# Antibody Fv variants against an RNA-binding S4 domain-containing protein

The target is an RNA-binding S4 domain-containing protein from a Rhodobiaceae bacterium.

Target sequence: MLTTTDALAETISAQRVDLWLWHARFAPTRTRASAFVREGRVRINKVKAKRASALVRIGDVITFASPRDVRVIRVEAISDRRLGAPAAAELYTEVGESIPQHN

Starting Fv, numbered sequentially along each chain: VH: QVQLVQSGAEVKKPGSSVKVSCKASGYTSDFDLINWVRQAPGQGLEWMGRVLPLFDVTDYAEKFKKRVTITADKSTSTAYMELSSLRSEDTAVYYCARRDIEYDEEEYWGQGTLVTVSS VL: EIVLTQSPDFQSVTPKEKVTITCSANSAVNNVYWYQQKPDQSPKLWVHGTSNLASGVPSRFSGSGSGTDFTLTINSLEAEDAATYYCHHRSRSPLTFGGGTKVEIK

The predicted pose of the binder on its target:
């Protein structure tokens, strides 16, 4: 029998990448997160996300090229809302180092 | 399995430039992160910089920033490191190292290129 | 710049004895990576993510630590383990190495 916590985890099994990026605070707004996808800045498991509606699931690896840096992160959890910074950091882990975008 | 082959040893005069190549054979991808590391004779390892061809991003150690250029040619699977204004203290073995940015368990190193700067 | 200080610089150790190499950072790092280098050879990734052995690395090796203090341990030294070991971080640029620890068979 599933516990209440297990049932909630099963309810949120996949999420649009634009929503996830916004909820995890990789973008300041959902509109900006969607734009990042359309600009070709987002890959899910090495595959370029063609649409902002592309789904991410727990365990997926996202490569994200923000204006400041390139991030490689693994999805650890999915939230139904945008979180504050400490909680947002719990939605992912860094797979590798961030790479600054400068010179 | 990936193999990295670097260009041959070079002897250079102070003030000149050197460009070392690093060609990958076998499976490679745009997700490869390529680092350049040097080692002076009898000394430790010194990180110089890196390139991520996927997004055309470079990052240099401040010590080398004004003298080093790191590039990659995706079509030939070859990375390059150019160091200008050479000095005797730049005498070292120069290594390229390559790994998948999404996978930190495995890393491939070139055989090294000895650059000797003789005054 | 994050500076990694390795200790000791050099160890001469009797076979089958334990080797401990420390790596101390002047500010916190996410992870440390260990490399083995033998004379006239390229470095080889030995431990990744602080504690995970690279492919083909014998189980007598282990890595541990967090924050600023990290350790590479060889439980029972074998002849083929004689090499120089470097710690390395990738937390922020520049991606520096420790000064190295040379391990010899006594």
């Amino acid at each position: 029998m599933l516990t209440t916590t297990d049932a909630l985890a099963e309810t949120i099994s996949a999420q649009r990448v634009d929503l996830w990026l916004w909820h995890a605070r990789f973008a300041p707004t959902r509109t900006r997160a969607s734009a990042f996808v359309r600009e070709g800045r987002v890959r899910i498991n090495k595959v370029k996300a063609k649409r902002a509606s592309a789904l991410v699931r727990i365990g997926d690896v996202i490569t994200f090229a923000s204006p400041r840096d390139v991030r490689v992160i693994r999805v650890e959890a999915i939230s139904d809302r945008r979180l504050g910074a400490p909680a947002a950091a719990e939605l992912y882990t860094e797979v590798g180092e961030s790479i600054p975008q400068h010179n | 399995q990936v193999q990295l082959v670097q260009s041959g040893a070079e002897v250079k005069k102070p003030g000149s430039s050197v460009k070392v190549s690093c060609k990958a054979s076998g499976y490679t991808s745009d997700f490869d992160l390529i680092n350049w590391v040097r080692q002076a004779p009898g000394q430790g390892l010194e990180w110089m910089g890196r390139v991520l061809p996927l997004f055309d991003v470079t990052d240099y150690a401040e010590k080398f920033k004004k003298r080093v250029t790191i590039t990659a040619d995706k079509s030939t699977s070859t990375a390059y490191m150019e160091l200008s204004s050479l000095r005797s203290e730049d005498t070292a073995v120069y290594y390229c190292a390559r790994r998948d940015i999404e996978y930190d368990e495995e890393e491939y190193w070139g055989q090294g290129t000895l650059v000797t700067v003789s005054s | 710049e994050i500076v990694l200080t390795q200790s000791p610089d050099f160890q001469s150790v009797t076979p089958k004895e334990k080797v401990t190499i420390t790596c101390s950072a002047n500010s916190a790092v996410n992870n440390v990576y260990w490399y083995q280098q033998k004379p006239d050879q390229s470095p080889k990734l030995w431990v990744h993510g602080t504690s995970n052995l690279a492919s083909g690395v014998p189980s007598r090796f282990s890595g541990s630590g967090s924050g600023t203090d990290f350790t590479l341990t060889i439980n029972s030294l074998e002849a083929e383990d004689a090499a120089t070991y470097y710690c390395h971080h990738r937390s922020r640029s520049p991606l520096t190495f420790g000064g190295g620890t040379k391990v010899e068979i006594k």

Every structure and effect described here comes from a structure prediction model, and none from a binding measurement.

## 1. Heavy-chain L33D

The starting design serves as the first reference. In its CDR-H1, heavy-chain L33 rests against target I99, and this variant replaces the leucine with aspartate.

The modelled interface deteriorates sharply, and the edit is dropped. The model cannot place the Fv reliably, so there are no new contacts to examine. A carboxylate probably suits this spot poorly, with nonpolar I99 beside it and the target's acidic E97 nearby.

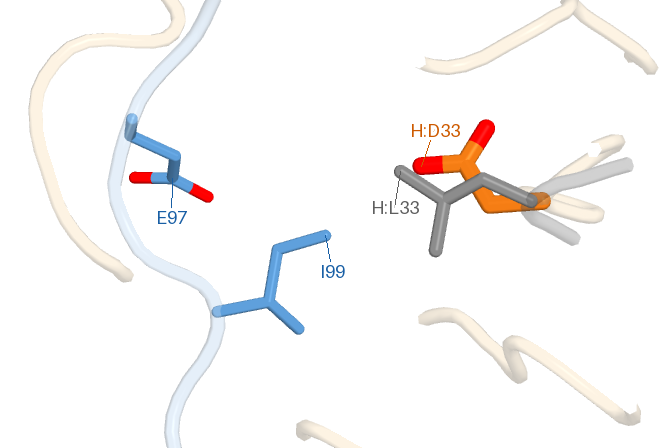
Heavy-chain L33D near target E97 and I99, with the old side chain in gray, the new one in orange and target residues in blue. Dashes in these pictures mark polar contacts in a single prediction; the text goes by what most predictions agree on, which may be fewer bonds.

## 2. Heavy-chain R50K

Heavy-chain R50, in CDR-H2, forms a salt bridge with target E97 and lies against I99. The edit exchanges it for lysine.

The variant is predicted to bind about as well as the reference, which keeps its arginine. K50 retains the salt bridge and the I99 contact, and adds a hydrogen bond to the target's S98 backbone. Elsewhere, light-chain L95 meets E97, heavy-chain L33 leaves I99, and heavy-chain E102 moves its hydrogen bond from target T63 to the K46 backbone. Either long, positive side chain appears able to serve here.

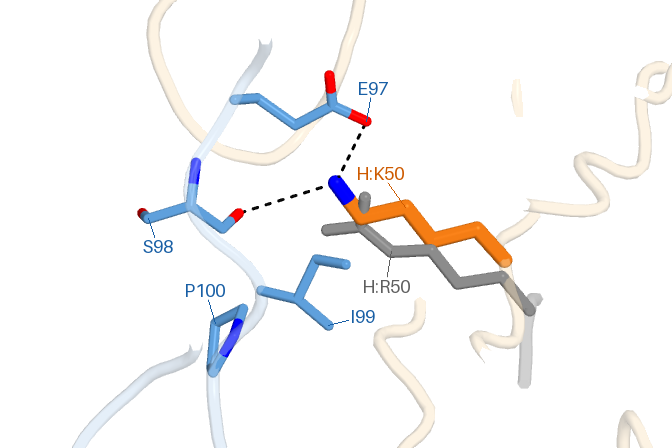
Heavy-chain R50K with target E97, S98, I99 and P100.

## 3. Light-chain R90H

In CDR-L3, light-chain R90 leans on target E97 without forming a salt bridge. Here it becomes histidine, which is shorter and mostly uncharged.

The edit is computed to be roughly neutral and is not kept. H90 only grazes E97. The heavy chain also gives up the R50 salt bridge to E97, the L52 contact with target I99 and the D59 contact with target P100. The contacts do not explain why these losses cost so little.

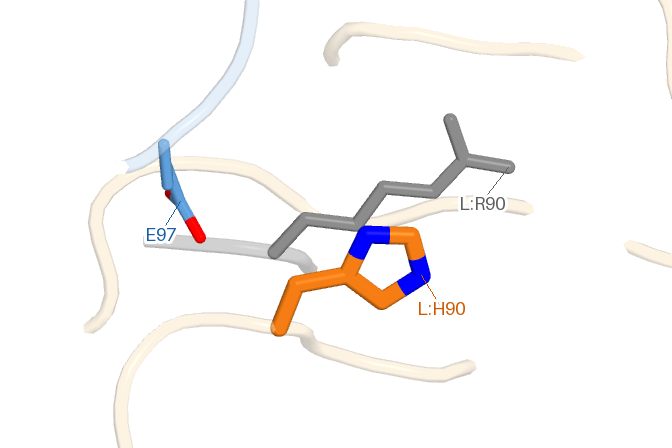
Light-chain R90H beside target E97.

## 4. Heavy-chain R50V

This variant puts a small, branched valine in place of heavy-chain R50, the residue that pairs with target E97 and touches I99.

By the model, it is much less likely to bind, and R50 stays. No dependable arrangement of the complex emerges. Valine lacks both the charge and the reach that arginine and lysine share, and this variant cannot tell us which loss matters more.

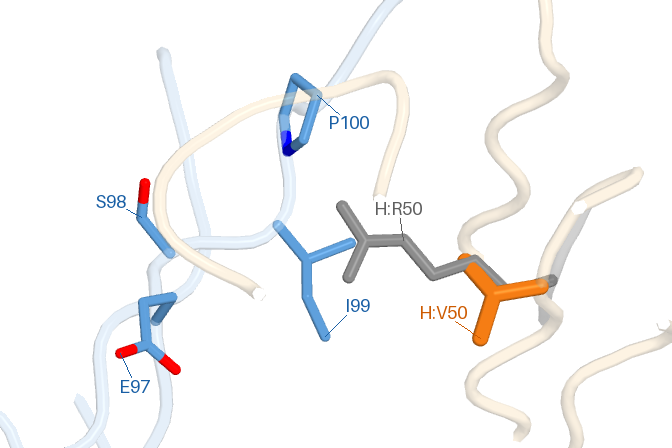
Heavy-chain R50V with target E97, S98, I99 and P100.

## 5. Heavy-chain F55Y

Heavy-chain F55, in CDR-H2, covers T63, A65 and V70 on the target's strands. Tyrosine adds a hydroxyl to its ring.

The modelled interface is of much the same quality, so the reference stands. Y55 covers the same residues, while heavy-chain R50 lies closer against target E97 and heavy-chain E102 trades its hydrogen bond to T63 for one to the target's K46 backbone. The ring seems to do the work, with the hydroxyl tolerated but adding no evident benefit.

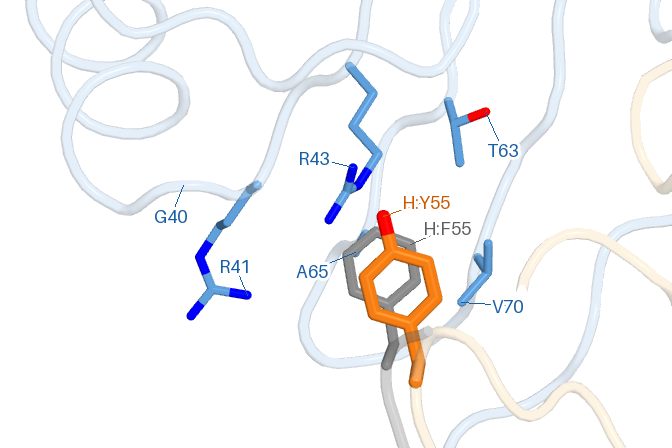
Heavy-chain F55Y with target G40, R41, R43, T63, A65 and V70.

## 6. Heavy-chain L33V

Valine replaces heavy-chain L33, shortening the side chain that meets target I99 while keeping it nonpolar.

This edit is computed to be unfavorable and is discarded. V33 makes only glancing contact with I99, although heavy-chain R50 settles more closely against target E97. In this reference, leucine's extra length probably helps to cover I99.

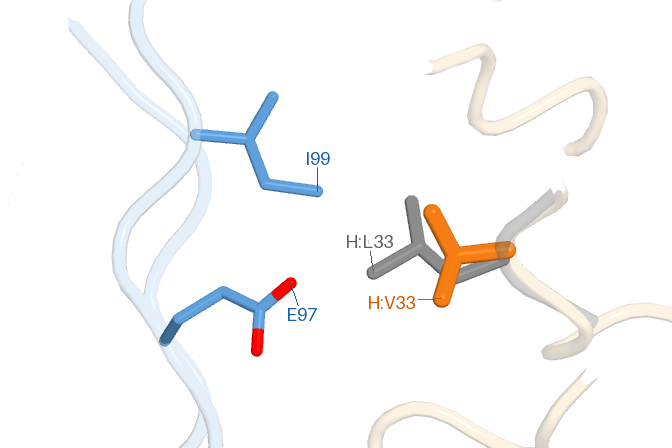
Heavy-chain L33V near target E97 and I99.

## 7. Heavy-chain D100V

Heavy-chain D100, in CDR-H3, makes a salt bridge to K46 in a target loop. The edit substitutes valine, of similar size but nonpolar.

The variant is predicted to bind far worse, and the reference is unchanged. Its position on the target is too uncertain for contacts to be read. Loss of the charge pair is a likely cause, though a branched side chain could also disturb the shape of CDR-H3.

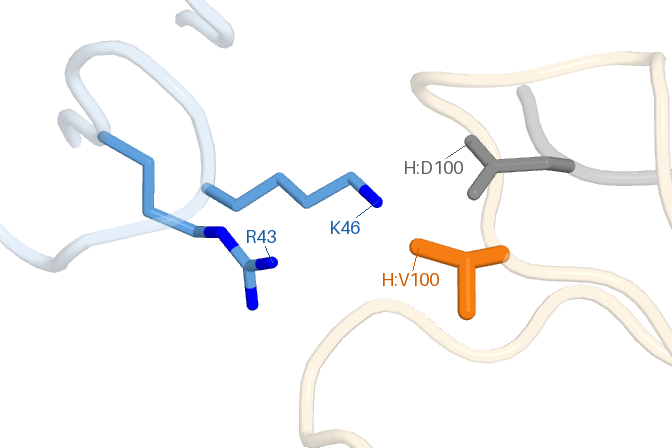
Heavy-chain D100V with target R43 and K46.

## 8. Light-chain N30K

Light-chain N30, in CDR-L1, has no consistent contact with the target. It is changed to the longer, positively charged lysine.

The modelled interface improves, and this variant becomes the reference. K30 just reaches target E94. So light a contact is only a partial explanation, but attraction between the lysine and this acidic stretch of the target may contribute even without a salt bridge.

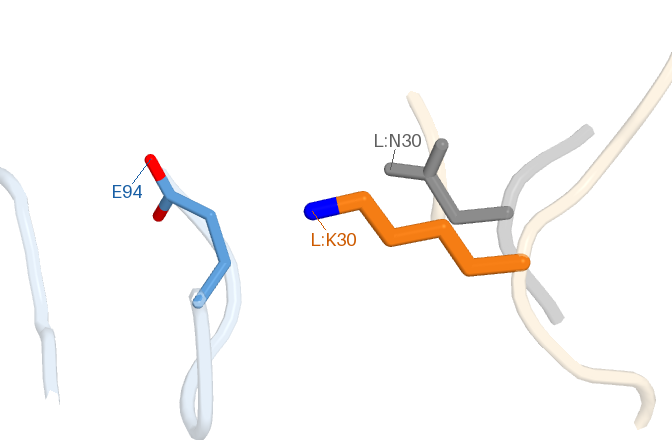
Light-chain N30K near target E94.

## 9. Light-chain K30S

Light-chain K30, which brushes target E94, is now replaced by serine.

Compared with the new reference, the variant is less likely to bind, by the model, so K30 is retained. S30 makes no lasting contact with the target. Serine and asparagine both fall short of lysine, which suggests that length, positive charge or both count for more here than polarity alone.

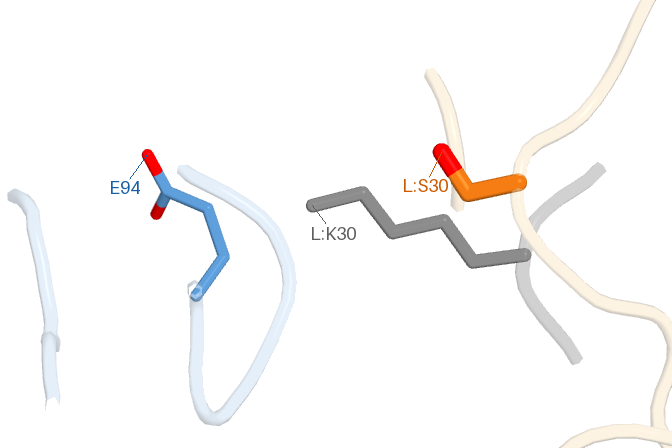
Light-chain K30S near target E94.

## 10. Heavy-chain R50I

Isoleucine takes the place of heavy-chain R50, the salt-bridge partner of target E97 and a neighbor of I99.

The variant is predicted to bind worse and is set aside. I50 touches E97 but cannot pair with its charge, and it loses I99. Light-chain L95 also meets E97. Heavy-chain F31 and E102 both let go of target T63, with E102 turning to target N45 and the K46 backbone.

Isoleucine's extra bulk may be why a defined complex survives where it does not with valine, although the references differ. Of the replacements, only lysine matches arginine, which points to a need for reach together with positive charge.

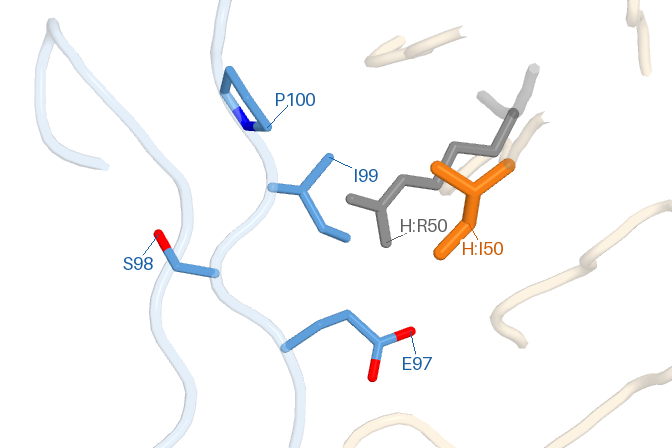
Heavy-chain R50I with target E97, S98, I99 and P100.

## 11. Heavy-chain F55M

In the current reference, heavy-chain F55 contacts target R43, T63, A65 and V70. Methionine offers a flexible, nonpolar chain in place of the ring.

The modelled interface deteriorates, so F55 remains. The Fv shifts on the target, and M55 keeps only V70 while its backbone hydrogen-bonds to target H102. Heavy-chain L33 and R50 now meet target P100, and R50 hydrogen-bonds to S98. Target K46 loses both its contact with heavy-chain F31 and its salt bridge to heavy-chain D100. The flat ring may therefore help to hold the whole Fv in position.

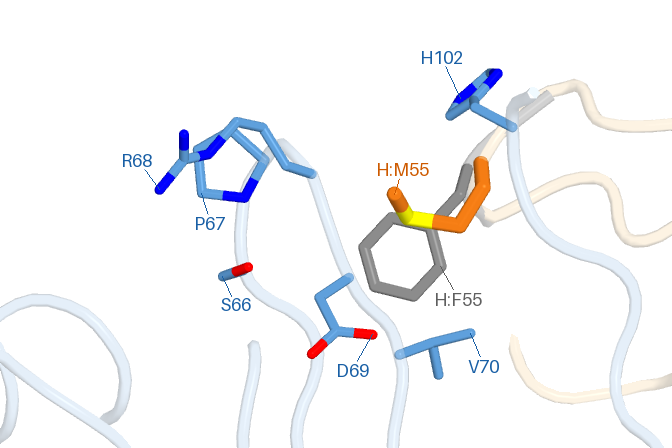
Heavy-chain F55M, with the old binder laid onto the new pose, and target S66, P67, R68, D69, V70 and H102.

## 12. Heavy-chain E102N

Heavy-chain E102, in CDR-H3, lies against target K46, V61 and V72 and hydrogen-bonds to T63. Asparagine is shorter and has no charge.

The change is computed to be unfavorable and is not carried forward. N102 keeps the hydrogen bond and the contacts with K46 and V61, but no longer reaches V72. The hydrogen bond alone seems insufficient. Glutamate probably contributes through its length, its negative charge near K46, or both.

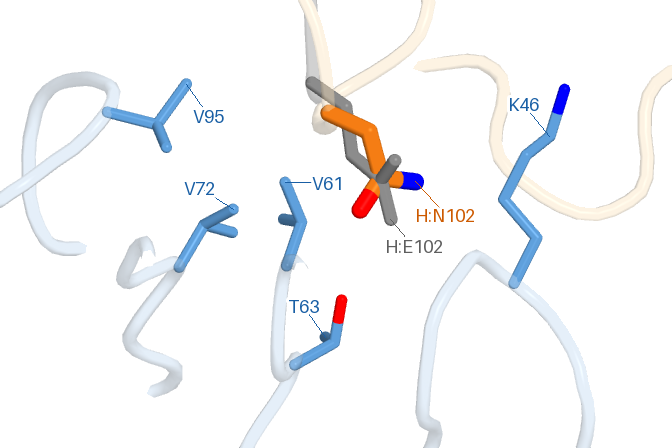
Heavy-chain E102N with target K46, V61, T63, V72 and V95.

## 13. Heavy-chain D100N

This edit turns heavy-chain D100, the salt-bridge partner of target K46, into asparagine, which has nearly the same shape but is neutral.

By the model, the variant is far less likely to bind, and D100 stays. As with valine, the prediction settles on no trustworthy complex. Since even this close mimic cannot stand in, the negative charge is very likely what the position needs.

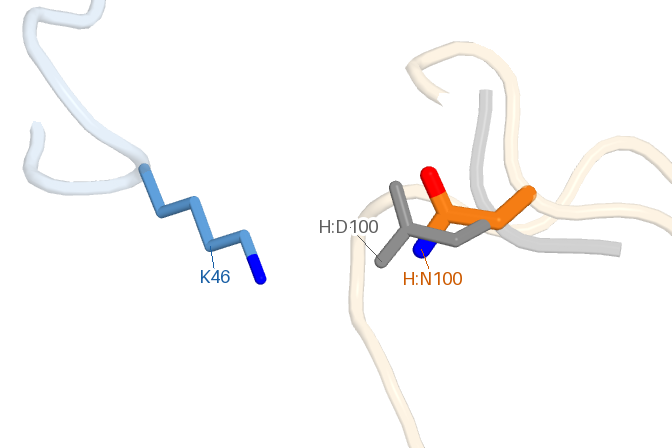
Heavy-chain D100N beside target K46.

## 14. Heavy-chain Y103D

Heavy-chain Y103, in CDR-H3, makes only marginal contact with target K46. The edit replaces its large ring with a small, acidic aspartate.

The variant is predicted to bind far better and becomes the reference. D103 itself has no steady partner on the target, and the only added contact is between light-chain S93 and target P100. These contacts do not account for so large a gain. Extra negative charge near K46 may help, or removing the ring may let CDR-H3 sit more comfortably.

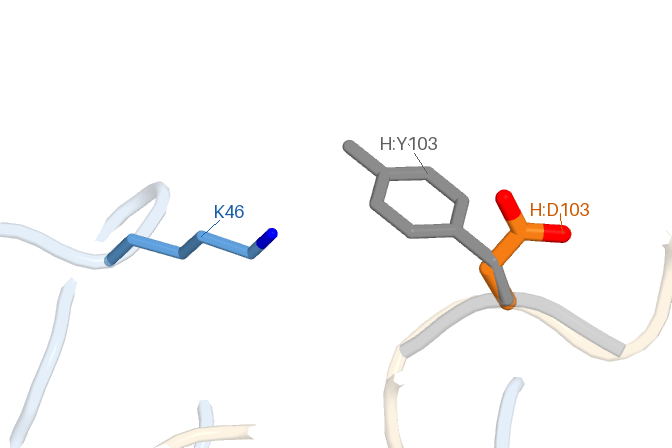
Heavy-chain Y103D near target K46.

## 15. Heavy-chain V57T

Heavy-chain V57, in CDR-H2, sits against target Q101. Threonine keeps the branched shape and introduces a hydroxyl.

The edit is computed to make little difference, and the reference keeps V57. T57 hydrogen-bonds to Q101 and also touches target V70 and I99, while light-chain S93 loses target P100. The new hydrogen bond may do little more than replace those the same groups would make with water.

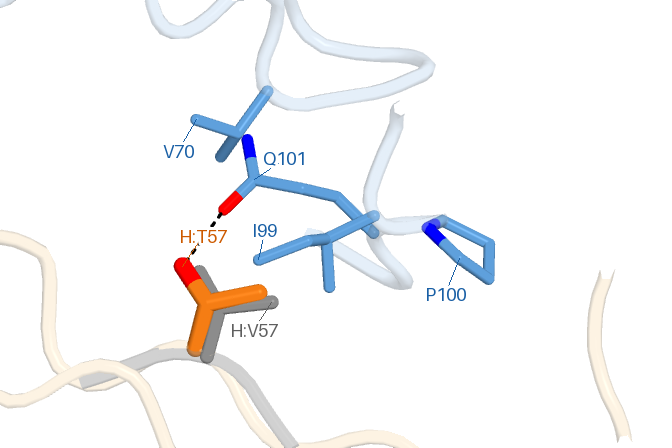
Heavy-chain V57T with target V70, I99, P100 and Q101.

## 16. Heavy-chain F55L

Heavy-chain F55 now spans target R41, F64, A65 and V70. This variant gives the position a leucine.

The modelled interface deteriorates severely, and the edit is rejected. L55 holds on to V70 alone. Heavy-chain L33 gains contact with target I99, and light-chain S93 comes away from target P100. With tyrosine tolerated and both methionine and leucine unfavorable, this patch appears to need a broad aromatic face rather than just a nonpolar side chain.

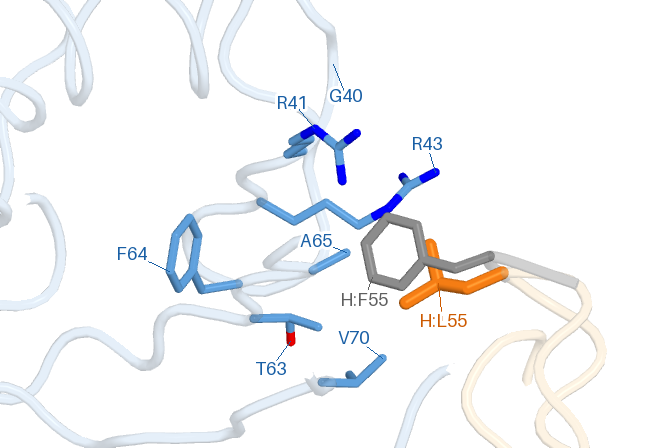
Heavy-chain F55L with target G40, R41, R43, T63, F64, A65 and V70.

## 17. Heavy-chain L33T

In the current reference, heavy-chain L33 only skims target E97 and I99. It is replaced by the smaller, polar threonine.

The variant is about as likely to bind as the reference, by the model, and L33 is kept. T33 skims the same residues. Elsewhere on the heavy chain, L52 gains target V70, D59 gains I99, I101 forms a backbone-to-backbone hydrogen bond with E97, and E102 loses V61.

Threonine is about the size of valine, which is unfavorable in the starting design. The difference may arise because leucine has little contact left to lose in this reference, or because the hydroxyl suits the site.

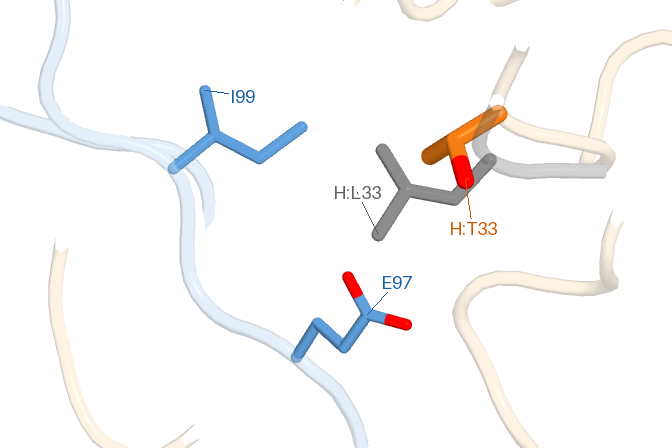
Heavy-chain L33T near target E97 and I99.

## The best design

The best design is variant 14, which carries light-chain N30K and heavy-chain Y103D. It is predicted to bind far better than the starting Fv, and the model is confident of its interface.

Final sequence: VH: QVQLVQSGAEVKKPGSSVKVSCKASGYTSDFDLINWVRQAPGQGLEWMGRVLPLFDVTDYAEKFKKRVTITADKSTSTAYMELSSLRSEDTAVYYCARRDIEDDEEEYWGQGTLVTVSS VL: EIVLTQSPDFQSVTPKEKVTITCSANSAVKNVYWYQQKPDQSPKLWVHGTSNLASGVPSRFSGSGSGTDFTLTINSLEAEDAATYYCHHRSRSPLTFGGGTKVEIK

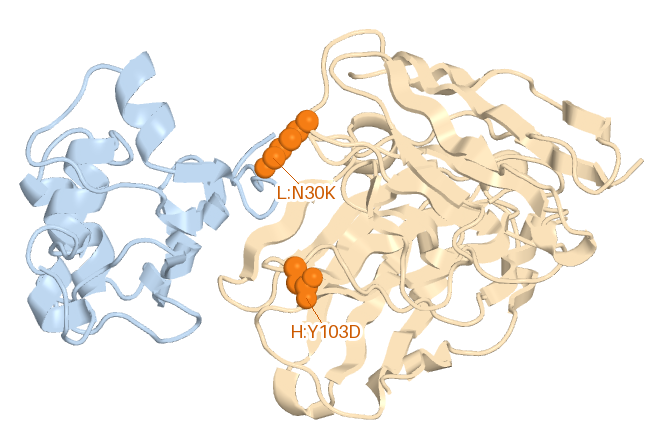
The final complex, with the target in pale blue, the Fv in pale orange and the side chains that differ from the start as orange spheres.

## What the predictions favor against this target

The predictions favor an acidic CDR-H3 facing target K46. Heavy-chain D100 supplies the salt bridge, and both neutral replacements are strongly unfavorable. Heavy-chain E102 adds a hydrogen bond to target T63 and the reach to cover V61 and V72. Aspartate is much preferred to tyrosine at heavy-chain position 103, although it makes no steady contact.

On the target's acidic stretch, the model prefers long, positive side chains. Target E97 pairs with heavy-chain R99, which is untested, and R50, where lysine serves about equally well. Light-chain K30 hydrogen-bonds to the target's E94 backbone in the final model and outperforms asparagine and serine.

The patch around target A65 and V70 calls for an aromatic ring at heavy-chain position 55, either phenylalanine or tyrosine. Heavy-chain F31 and L54 against target R43, and heavy-chain L52 and I101 against target I99, extend the interface but are also untested. There is some latitude for threonine at heavy-chain positions 33 and 57, and for histidine at light-chain position 90.

On the heavy chain, the predictions argue against removing the charge at position 100, asparagine at 102, valine or isoleucine at 50, methionine or leucine at 55, and valine or especially aspartate at 33. Overall, they favor matching the charge of each part of the target while keeping the aromatic anchor in place.